The target is large ribosomal subunit protein bL17c from Chlorophyta, possibly a single domain of it: MKHRINVNRLGRDAAHRWSMLRTMVTQLIRHQRLRTTLPRAKELRRVADQMVTLGKKGDLSARRRATAVIRGDEEVRELFTTLAERYREREGGYTRVLKTFRRKNDAAPMAYIEFVDRPGEFRPARPPSLLPPIARQASG

The starting antibody Fv has heavy (H:) and light (L:) chains, each numbered sequentially, while target residues carry no prefix: VH: QVQLVQSGAEVKKPGSSVKVSCKASGYTFDDYNIHWVRQAPGQGLEWIGVIDPENDETAYNQKFKGRATITADKSTSTAYMELSSLRSEDTAVYYCARGEYPDDYGGEYVDVWGQGTLVTVSS VL: QIQLTQSPSSLSASVGDRVTITCSASSSGIYLYWYQQKPGKAPKAWIYKTSNLESGVPSRFSGSGSGTDYTLTISSLQPEDFATYYCQQEYGNILTFGGGTKVEIK

The two are predicted to dock like this:
Amino acid sequence: MKHRINVNRLGRDAAHRWSMLRTMVTQLIRHQRLRTTLPRAKELRRVADQMVTLGKKGDLSARRRATAVIRGDEEVRELFTTLAERYREREGGYTRVLKTFRRKNDAAPMAYIEFVDRPGEFRPARPPSLLPPIARQASG
Amino acid sequence: QVQLVQSGAEVKKPGSSVKVSCKASGYTFDDYNIHWVRQAPGQGLEWIGVIDPENDETAYNQKFKGRATITADKSTSTAYMELSSLRSEDTAVYYCARGEYPDDYGGEYVDVWGQGTLVTVSS
Amino acid sequence: QIQLTQSPSSLSASVGDRVTITCSASSSGIYLYWYQQKPGKAPKAWIYKTSNLESGVPSRFSGSGSGTDYTLTISSLQPEDFATYYCQQEYGNILTFGGGTKVEIK
């Protein structure tokens, strides 16, 4: 079954969601990690990886595109300096999403998102209850 | 009034186990995580682990994995921490504490502590 | 894992002194939390979200910082402020505490 969505409602919802993502990617660049809902963390991962790709390109077109997303001059500067240098030799996968305990008020699934390859970066969650699917490990 | 009341002091022999209880009152038990923290004499705070009582999800300090077991009983609003294979260096005051997320962006802290349970491990 | 380094480990000060305690994190974060502990007592939550005082905490206390460097300041030390202070962060379901700073009477 497919839901039919009112285009006007979707447009307003999409604009609001995009505004939140712009704020979150700015905070992620500033703080290098943050906590949010799992769906938002997954969306933010895509946006953040796109920003790092722009930082690595470093041309005027990339700077214009990054400035249109990121809400701060210092965060744009950090993208094109520190982050671009950190990830020069990495091709994709610049962020990691780590599940955490659910939010109590509404039981929303929560996650941390962080930039990888940093001093003091976090390791994956412990295996007992949140272990990722085994299929990747069973190749033998 | 939010309270965490712990079981009394214990004296244990090396190689045995201890189970400390933490009874919560004055709030909805399922709505907050319970952390366990210990403090050896004259030393700092050392985190052991955490439980979400709503779904029994846990996380442990790697140092204690395999020896520590944290559980909760929703019907009595009580959390438990069991530590096995005790050694003399496990002598400490063991605290339970209620976790709180002050917003969606930052990490958890603990806002209410139990009174502590002294566990002494000696032959 | 995050490591928190507190400095100094202990200090001696007189009533009325301005006291500053630092906490340095191995990884940048959004907030830092502080606890006060008196001998023989459980710790108490003292400052949350870096700079917000818990209920009942005197206004002579303040917290500040961002990124990796945070401070707790007592503007005019009082006799009841002699205690050990711990900083704390949480990331990835793990709580990390600093080593503590003992504030003693001079």

All structures and binding effects here come from computation, not measurement.

Q: What happens with N to D at position H:55 and Y to W at position H:105? H:N55 grazes R102, and H:Y105 forms a backbone-to-backbone hydrogen bond with R35.

A: The mutant ranks worse, so the starting design remains the current lead. The model cannot place the mutant reliably, and neither swap can be blamed alone.

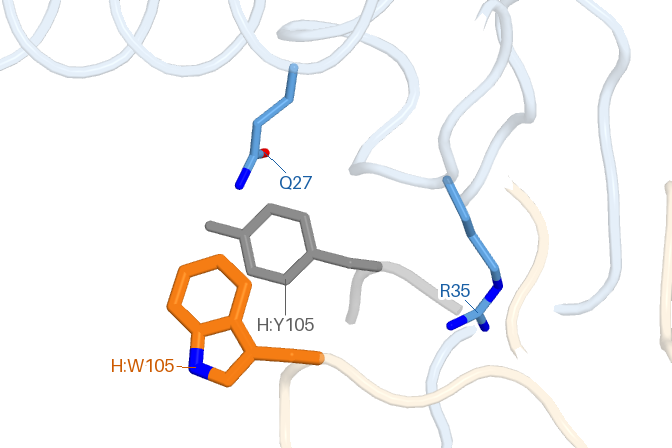
Y to W at position H:105 is overlaid on the earlier pose near Q27 and R35, with the old side chain gray, the new one orange and target residues blue. The close-ups each come from a single predicted structure, whose polar contacts are dashed; the description keeps to bonds found in a majority of the models.

Q: How about Y to M at position L:91? This tyrosine rests against R33, Y112, E114 and F122, and hydrogen-bonds to E114.

A: Predicted binding is far worse, with no dependable pose. Methionine has neither a ring nor a hydroxyl, and this site probably uses both.

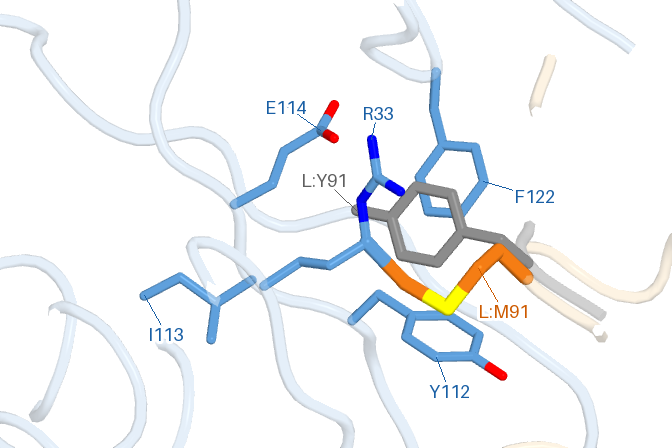
Y to M at position L:91 is shown with target R33, Y112, E114 and F122.

Q: L:G29 lightly brushes H31 and R33. What does G to A at position L:29 do?

A: The modelled interaction gets much weaker, and no clear pose emerges. A methyl group may suit this polar spot poorly, though such faint contacts do not explain so large an effect.

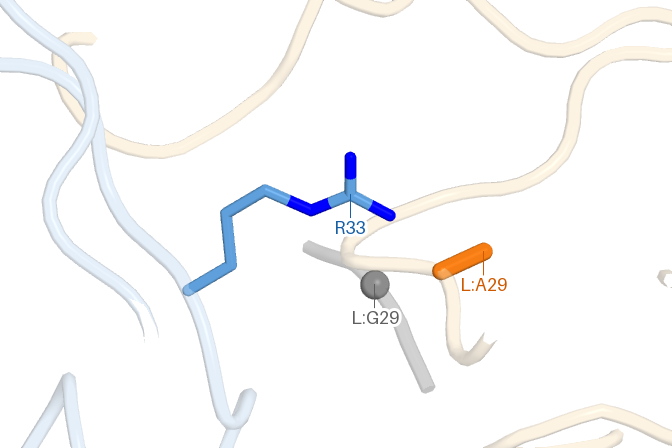
G to A at position L:29 appears beside target R33.

Q: What if we pair E to W at position L:90 with I to V at position L:94? L:E90 lies against Y112 and hydrogen-bonds to it, while L:I94 has no consistent target contact.

A: This mutant ranks far worse, and its placement is uncertain. Trading a hydrogen-bonding carboxylate for a bulky ring is a plausible cause, but the valine could also matter.

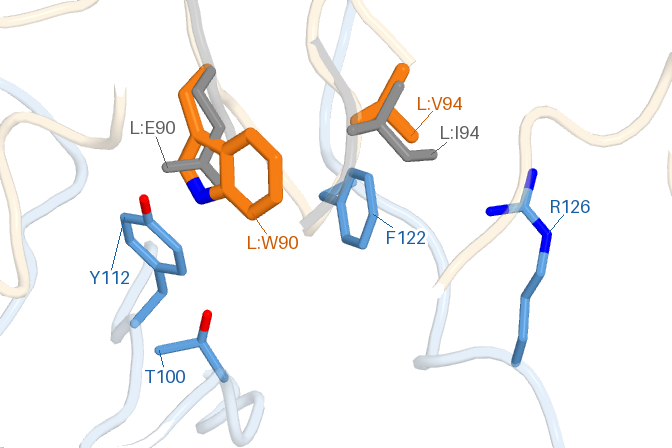
E to W at position L:90 and I to V at position L:94 are overlaid on the earlier pose near target T100, Y112, F122 and R126.

Q: Now take D to T at position H:30, E to Y at position H:100, Y to I at position H:105 and I to P at position L:30. Neither acid steadily touches the target, H:Y105 has its backbone bond to R35, and L:I30 leans on H31 and L34. How does the combination fare?

A: It is predicted to bind better, and all four swaps enter the current lead. L:P30 sits against H31 and R33, while H:I105 skims Q27, H31, L34 and R35. H:T30 just reaches K104, H:Y100 makes no lasting contact, and L:E90 loses its packing against Y112. Proline may stiffen its loop usefully, but no single swap can take the credit.

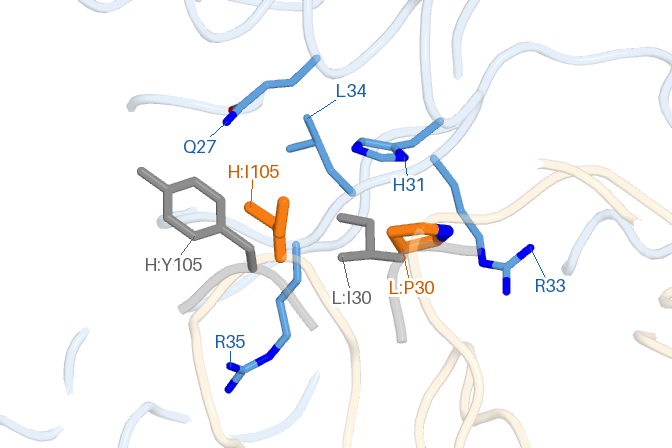
I to P at position L:30 and Y to I at position H:105 are shown with target Q27, H31, R33, L34 and R35.

Q: What follows from A to V at position H:59 plus Y to R at position L:91? The alanine grazes F101, and the tyrosine still nestles among R33, Y112, E114 and F122.

A: By the model, the mutant is far less likely to bind, and its pose is unresolved. Arginine removes the ring and would put a positive charge near R33, a likely cost, although the valine's share is unknown.

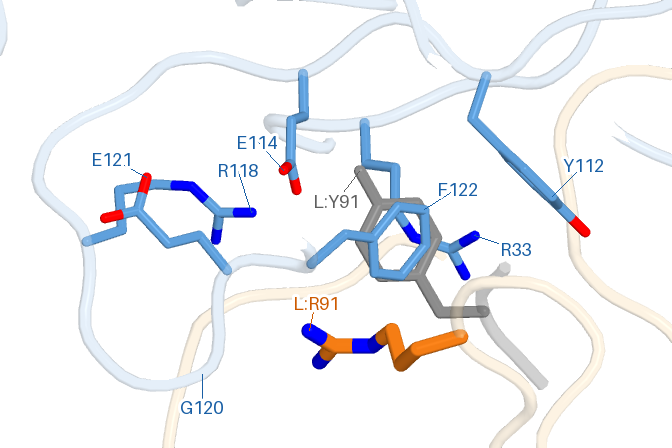
Y to R at position L:91 is drawn among target R33, Y112, E114, R118 and F122.

Q: What if we reverse two earlier swaps, with I to Y at position H:105 and P to I at position L:30? The isoleucine only skims the surface around L34, and the proline contacts H31 and R33.

A: The reversal ranks worse, so H:I105 and L:P30 stay. In a shifted pose, H:Y105 meets L34 and bonds to the R35 backbone, while L:I30 touches H31, R33 and L34. These fuller contacts do not explain the drop. The isoleucine and proline evidently help as a pair, though their separate roles remain unknown.

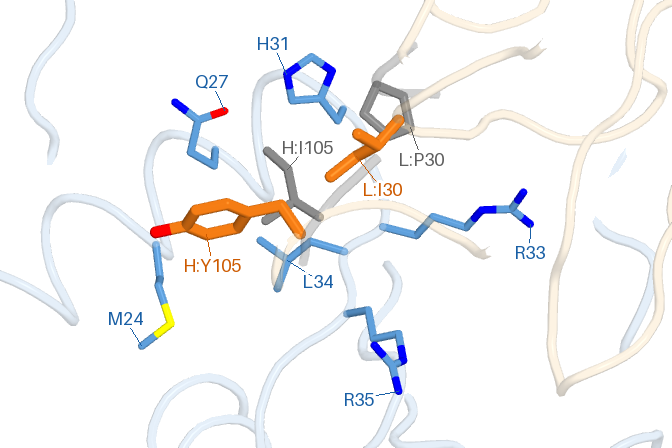
I to Y at position H:105 and P to I at position L:30 appear with target Q27, H31, R33, L34 and R35.

Q: H:T58 makes glancing contact with F101. What comes of T to I at position H:58?

A: Predicted binding is about unchanged, and the current lead stands. Isoleucine also only grazes F101, so its extra hydrophobic surface probably goes unused. Elsewhere, L:N93 loses a hydrogen bond to T100.

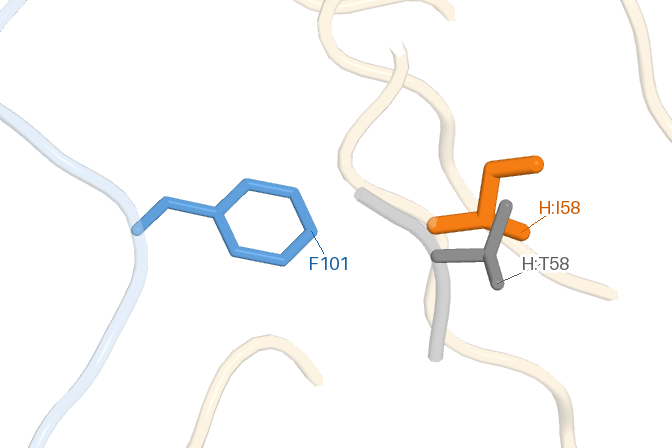
T to I at position H:58 is shown beside target F101.

Q: And D to Q at position H:103, where the aspartate just brushes R35?

A: The swap is predicted to diminish binding greatly. Glutamine finds no steady partner, although H:I105 now presses against Q27. The aspartate may offer charge attraction to R35 or help shape its loop, roles that a light contact would understate.

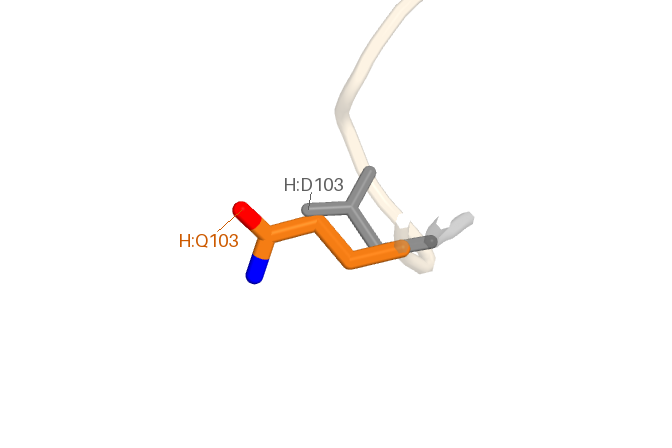
D to Q at position H:103 is shown with no target residue near enough to draw.

Q: H:D31 lies at the edge of K104. How does D to P at position H:31 turn out?

A: It ranks worse. Proline keeps the same faint contact, so the cost may lie in the lost negative charge or a constrained backbone.

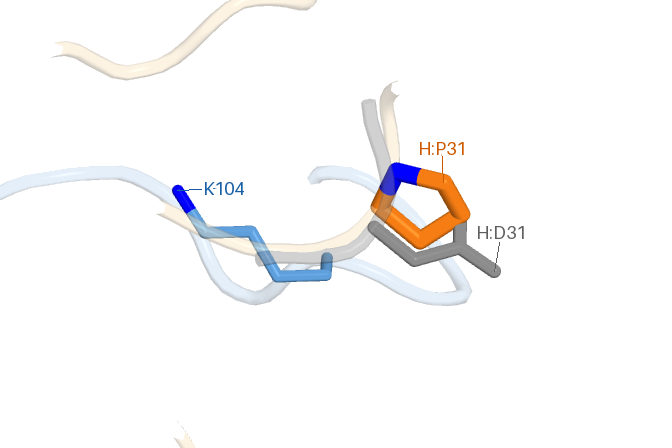
D to P at position H:31 appears next to target K104.

Q: What about D to L at position H:52? This aspartate lies against F101 and forms a salt bridge with K104.

A: The modelled interaction gets weaker. Leucine still meets F101, but the salt bridge disappears, as does the hydrogen bond from H:N33 to K104. Hydrophobic contact apparently cannot replace the polar network around that lysine.

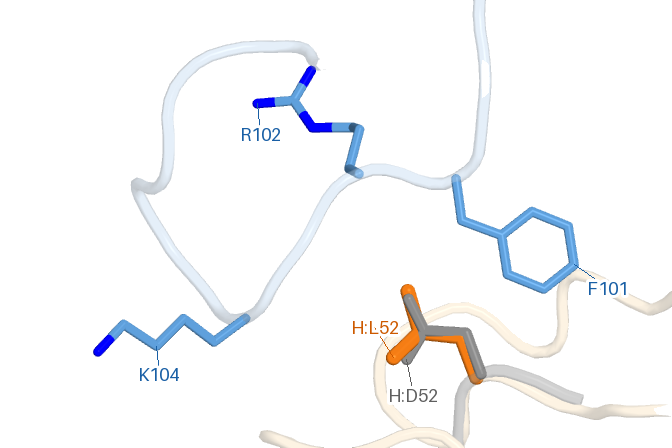
D to L at position H:52 is drawn with target F101, R102 and K104.

Q: Suppose we combine D to Y at position H:104 with Y to H at position L:91. H:D104 forms a salt bridge with R103, and L:Y91 bonds to E114 amid R33, Y112 and F122. What would you expect?

A: The mutant is predicted to bind far worse, without a trustworthy pose. Tyrosine cannot supply the salt bridge, and the shorter histidine may fail to reach E114. Either or both could be responsible.

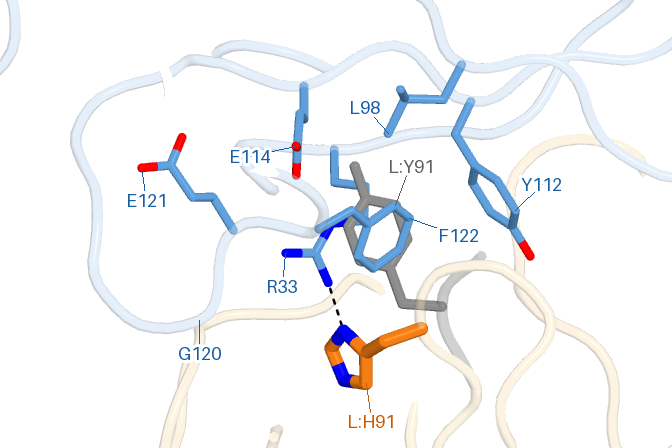
Y to H at position L:91 is shown among target R33, L98, Y112, E114 and F122.

Q: L:G92 has only slight contact with Y112 and F122. What does G to I at position L:92 bring?

A: It is predicted to boost binding and joins the current lead. Isoleucine settles against L98 and Y112, probably covering a hydrophobic patch on the target's strands that glycine leaves open.

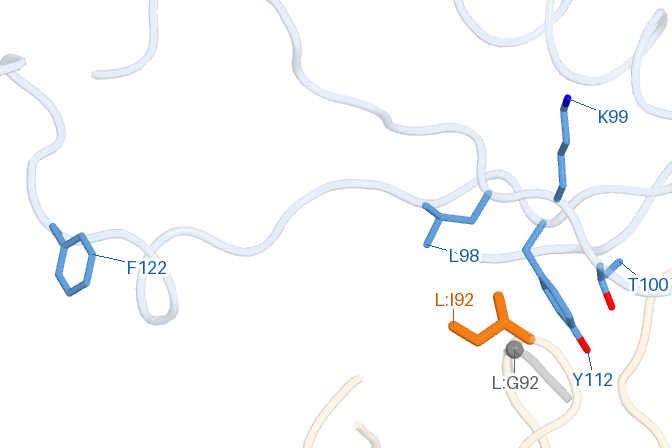
G to I at position L:92 appears with target L98, T100, Y112 and F122.

Q: How does D to L at position H:104 fare? In the current lead, this aspartate pairs with R103 while its backbone hydrogen-bonds to R35.

A: The mutant is less likely to bind, by the model, and is set aside. Leucine loses both interactions and merely brushes R35, suggesting that this spot between arginines prefers an acid.

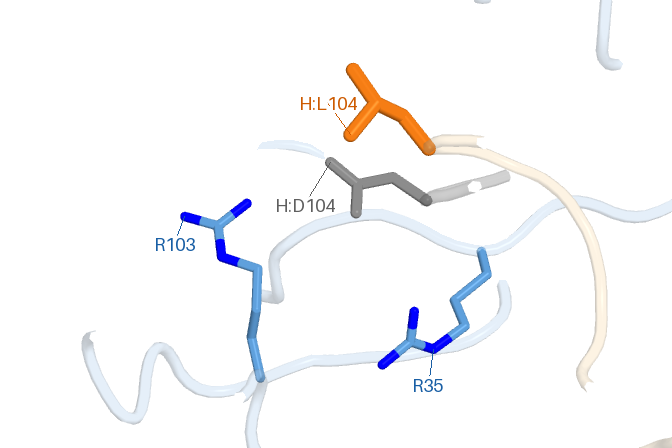
D to L at position H:104 is drawn with target R35 and R103.

Q: What of G to S at position L:29 together with N to G at position L:93? L:G29 grazes H31 and R33, while L:N93 rests on T100 and F101 and hydrogen-bonds to the F101 backbone.

A: The mutant ranks better and becomes the current lead. L:S29 hydrogen-bonds to R33, while L:G93 only skims T100 and F101. Target R102 gains a hydrogen bond with the H:T30 backbone, a salt bridge with H:D52 and packing from H:E54, though H:N33 stops resting on F101. Serine's hydroxyl may supply what alanine lacks at L:29, and glycine may let the neighboring loops resettle, but the two effects cannot be separated.

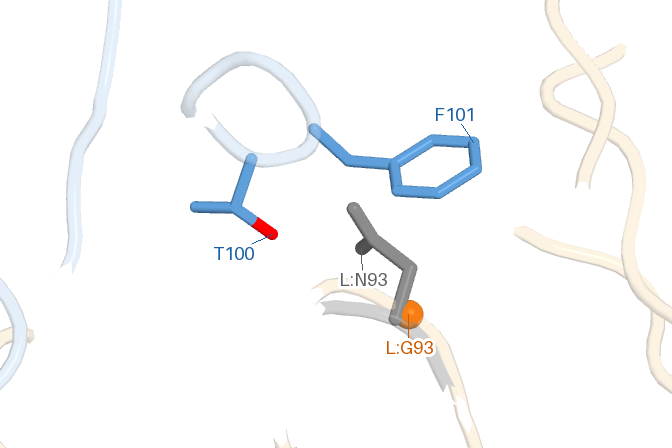
N to G at position L:93 is shown beside target T100 and F101.

This lead is the best design overall and ranks far better than the start, with a confidently predicted interface. It carries H:T30, H:Y100, H:I105, L:S29, L:P30, L:I92 and L:G93: VH: QVQLVQSGAEVKKPGSSVKVSCKASGYTFTDYNIHWVRQAPGQGLEWIGVIDPENDETAYNQKFKGRATITADKSTSTAYMELSSLRSEDTAVYYCARGYYPDDIGGEYVDVWGQGTLVTVSS VL: QIQLTQSPSSLSASVGDRVTITCSASSSSPYLYWYQQKPGKAPKAWIYKTSNLESGVPSRFSGSGSGTDYTLTISSLQPEDFATYYCQQEYIGILTFGGGTKVEIK

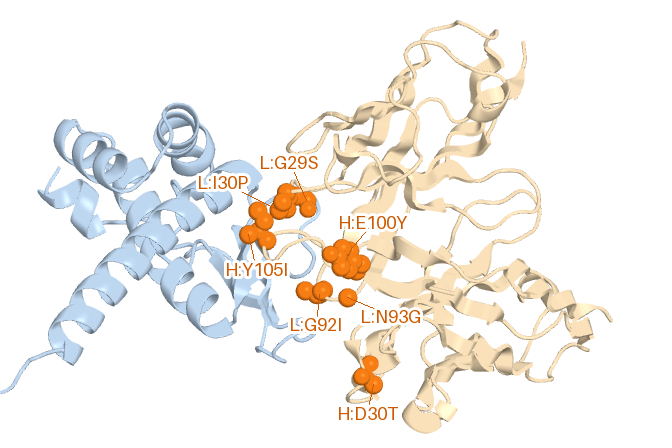
The whole final complex shows the target in pale blue and the binder in pale orange, with side chains that differ from the start as orange spheres.

So what does this target want from a binder? On the light chain, the predictions favor tyrosine at L:91, lodged among R33, Y112 and F122 and bonded to E114. Beside it, they favor a branched hydrophobic residue at L:92 against L98 and Y112, and probably a hydrogen-bonding glutamate at L:90. Serine at L:29, proline at L:30, glycine at L:93 and isoleucine at H:105 are supported only in combinations.

On the heavy chain, the predictions favor aspartates facing the target's basic residues: H:52 with R102 and K104, H:104 with R103, H:103 near R35 and H:31 near K104. Around them, H:V50, H:E57 and H:A59 cradle F101. The predictions argue against neutralizing those aspartates, even the ones with faint contacts, against replacing L:Y91, and against alanine at L:29.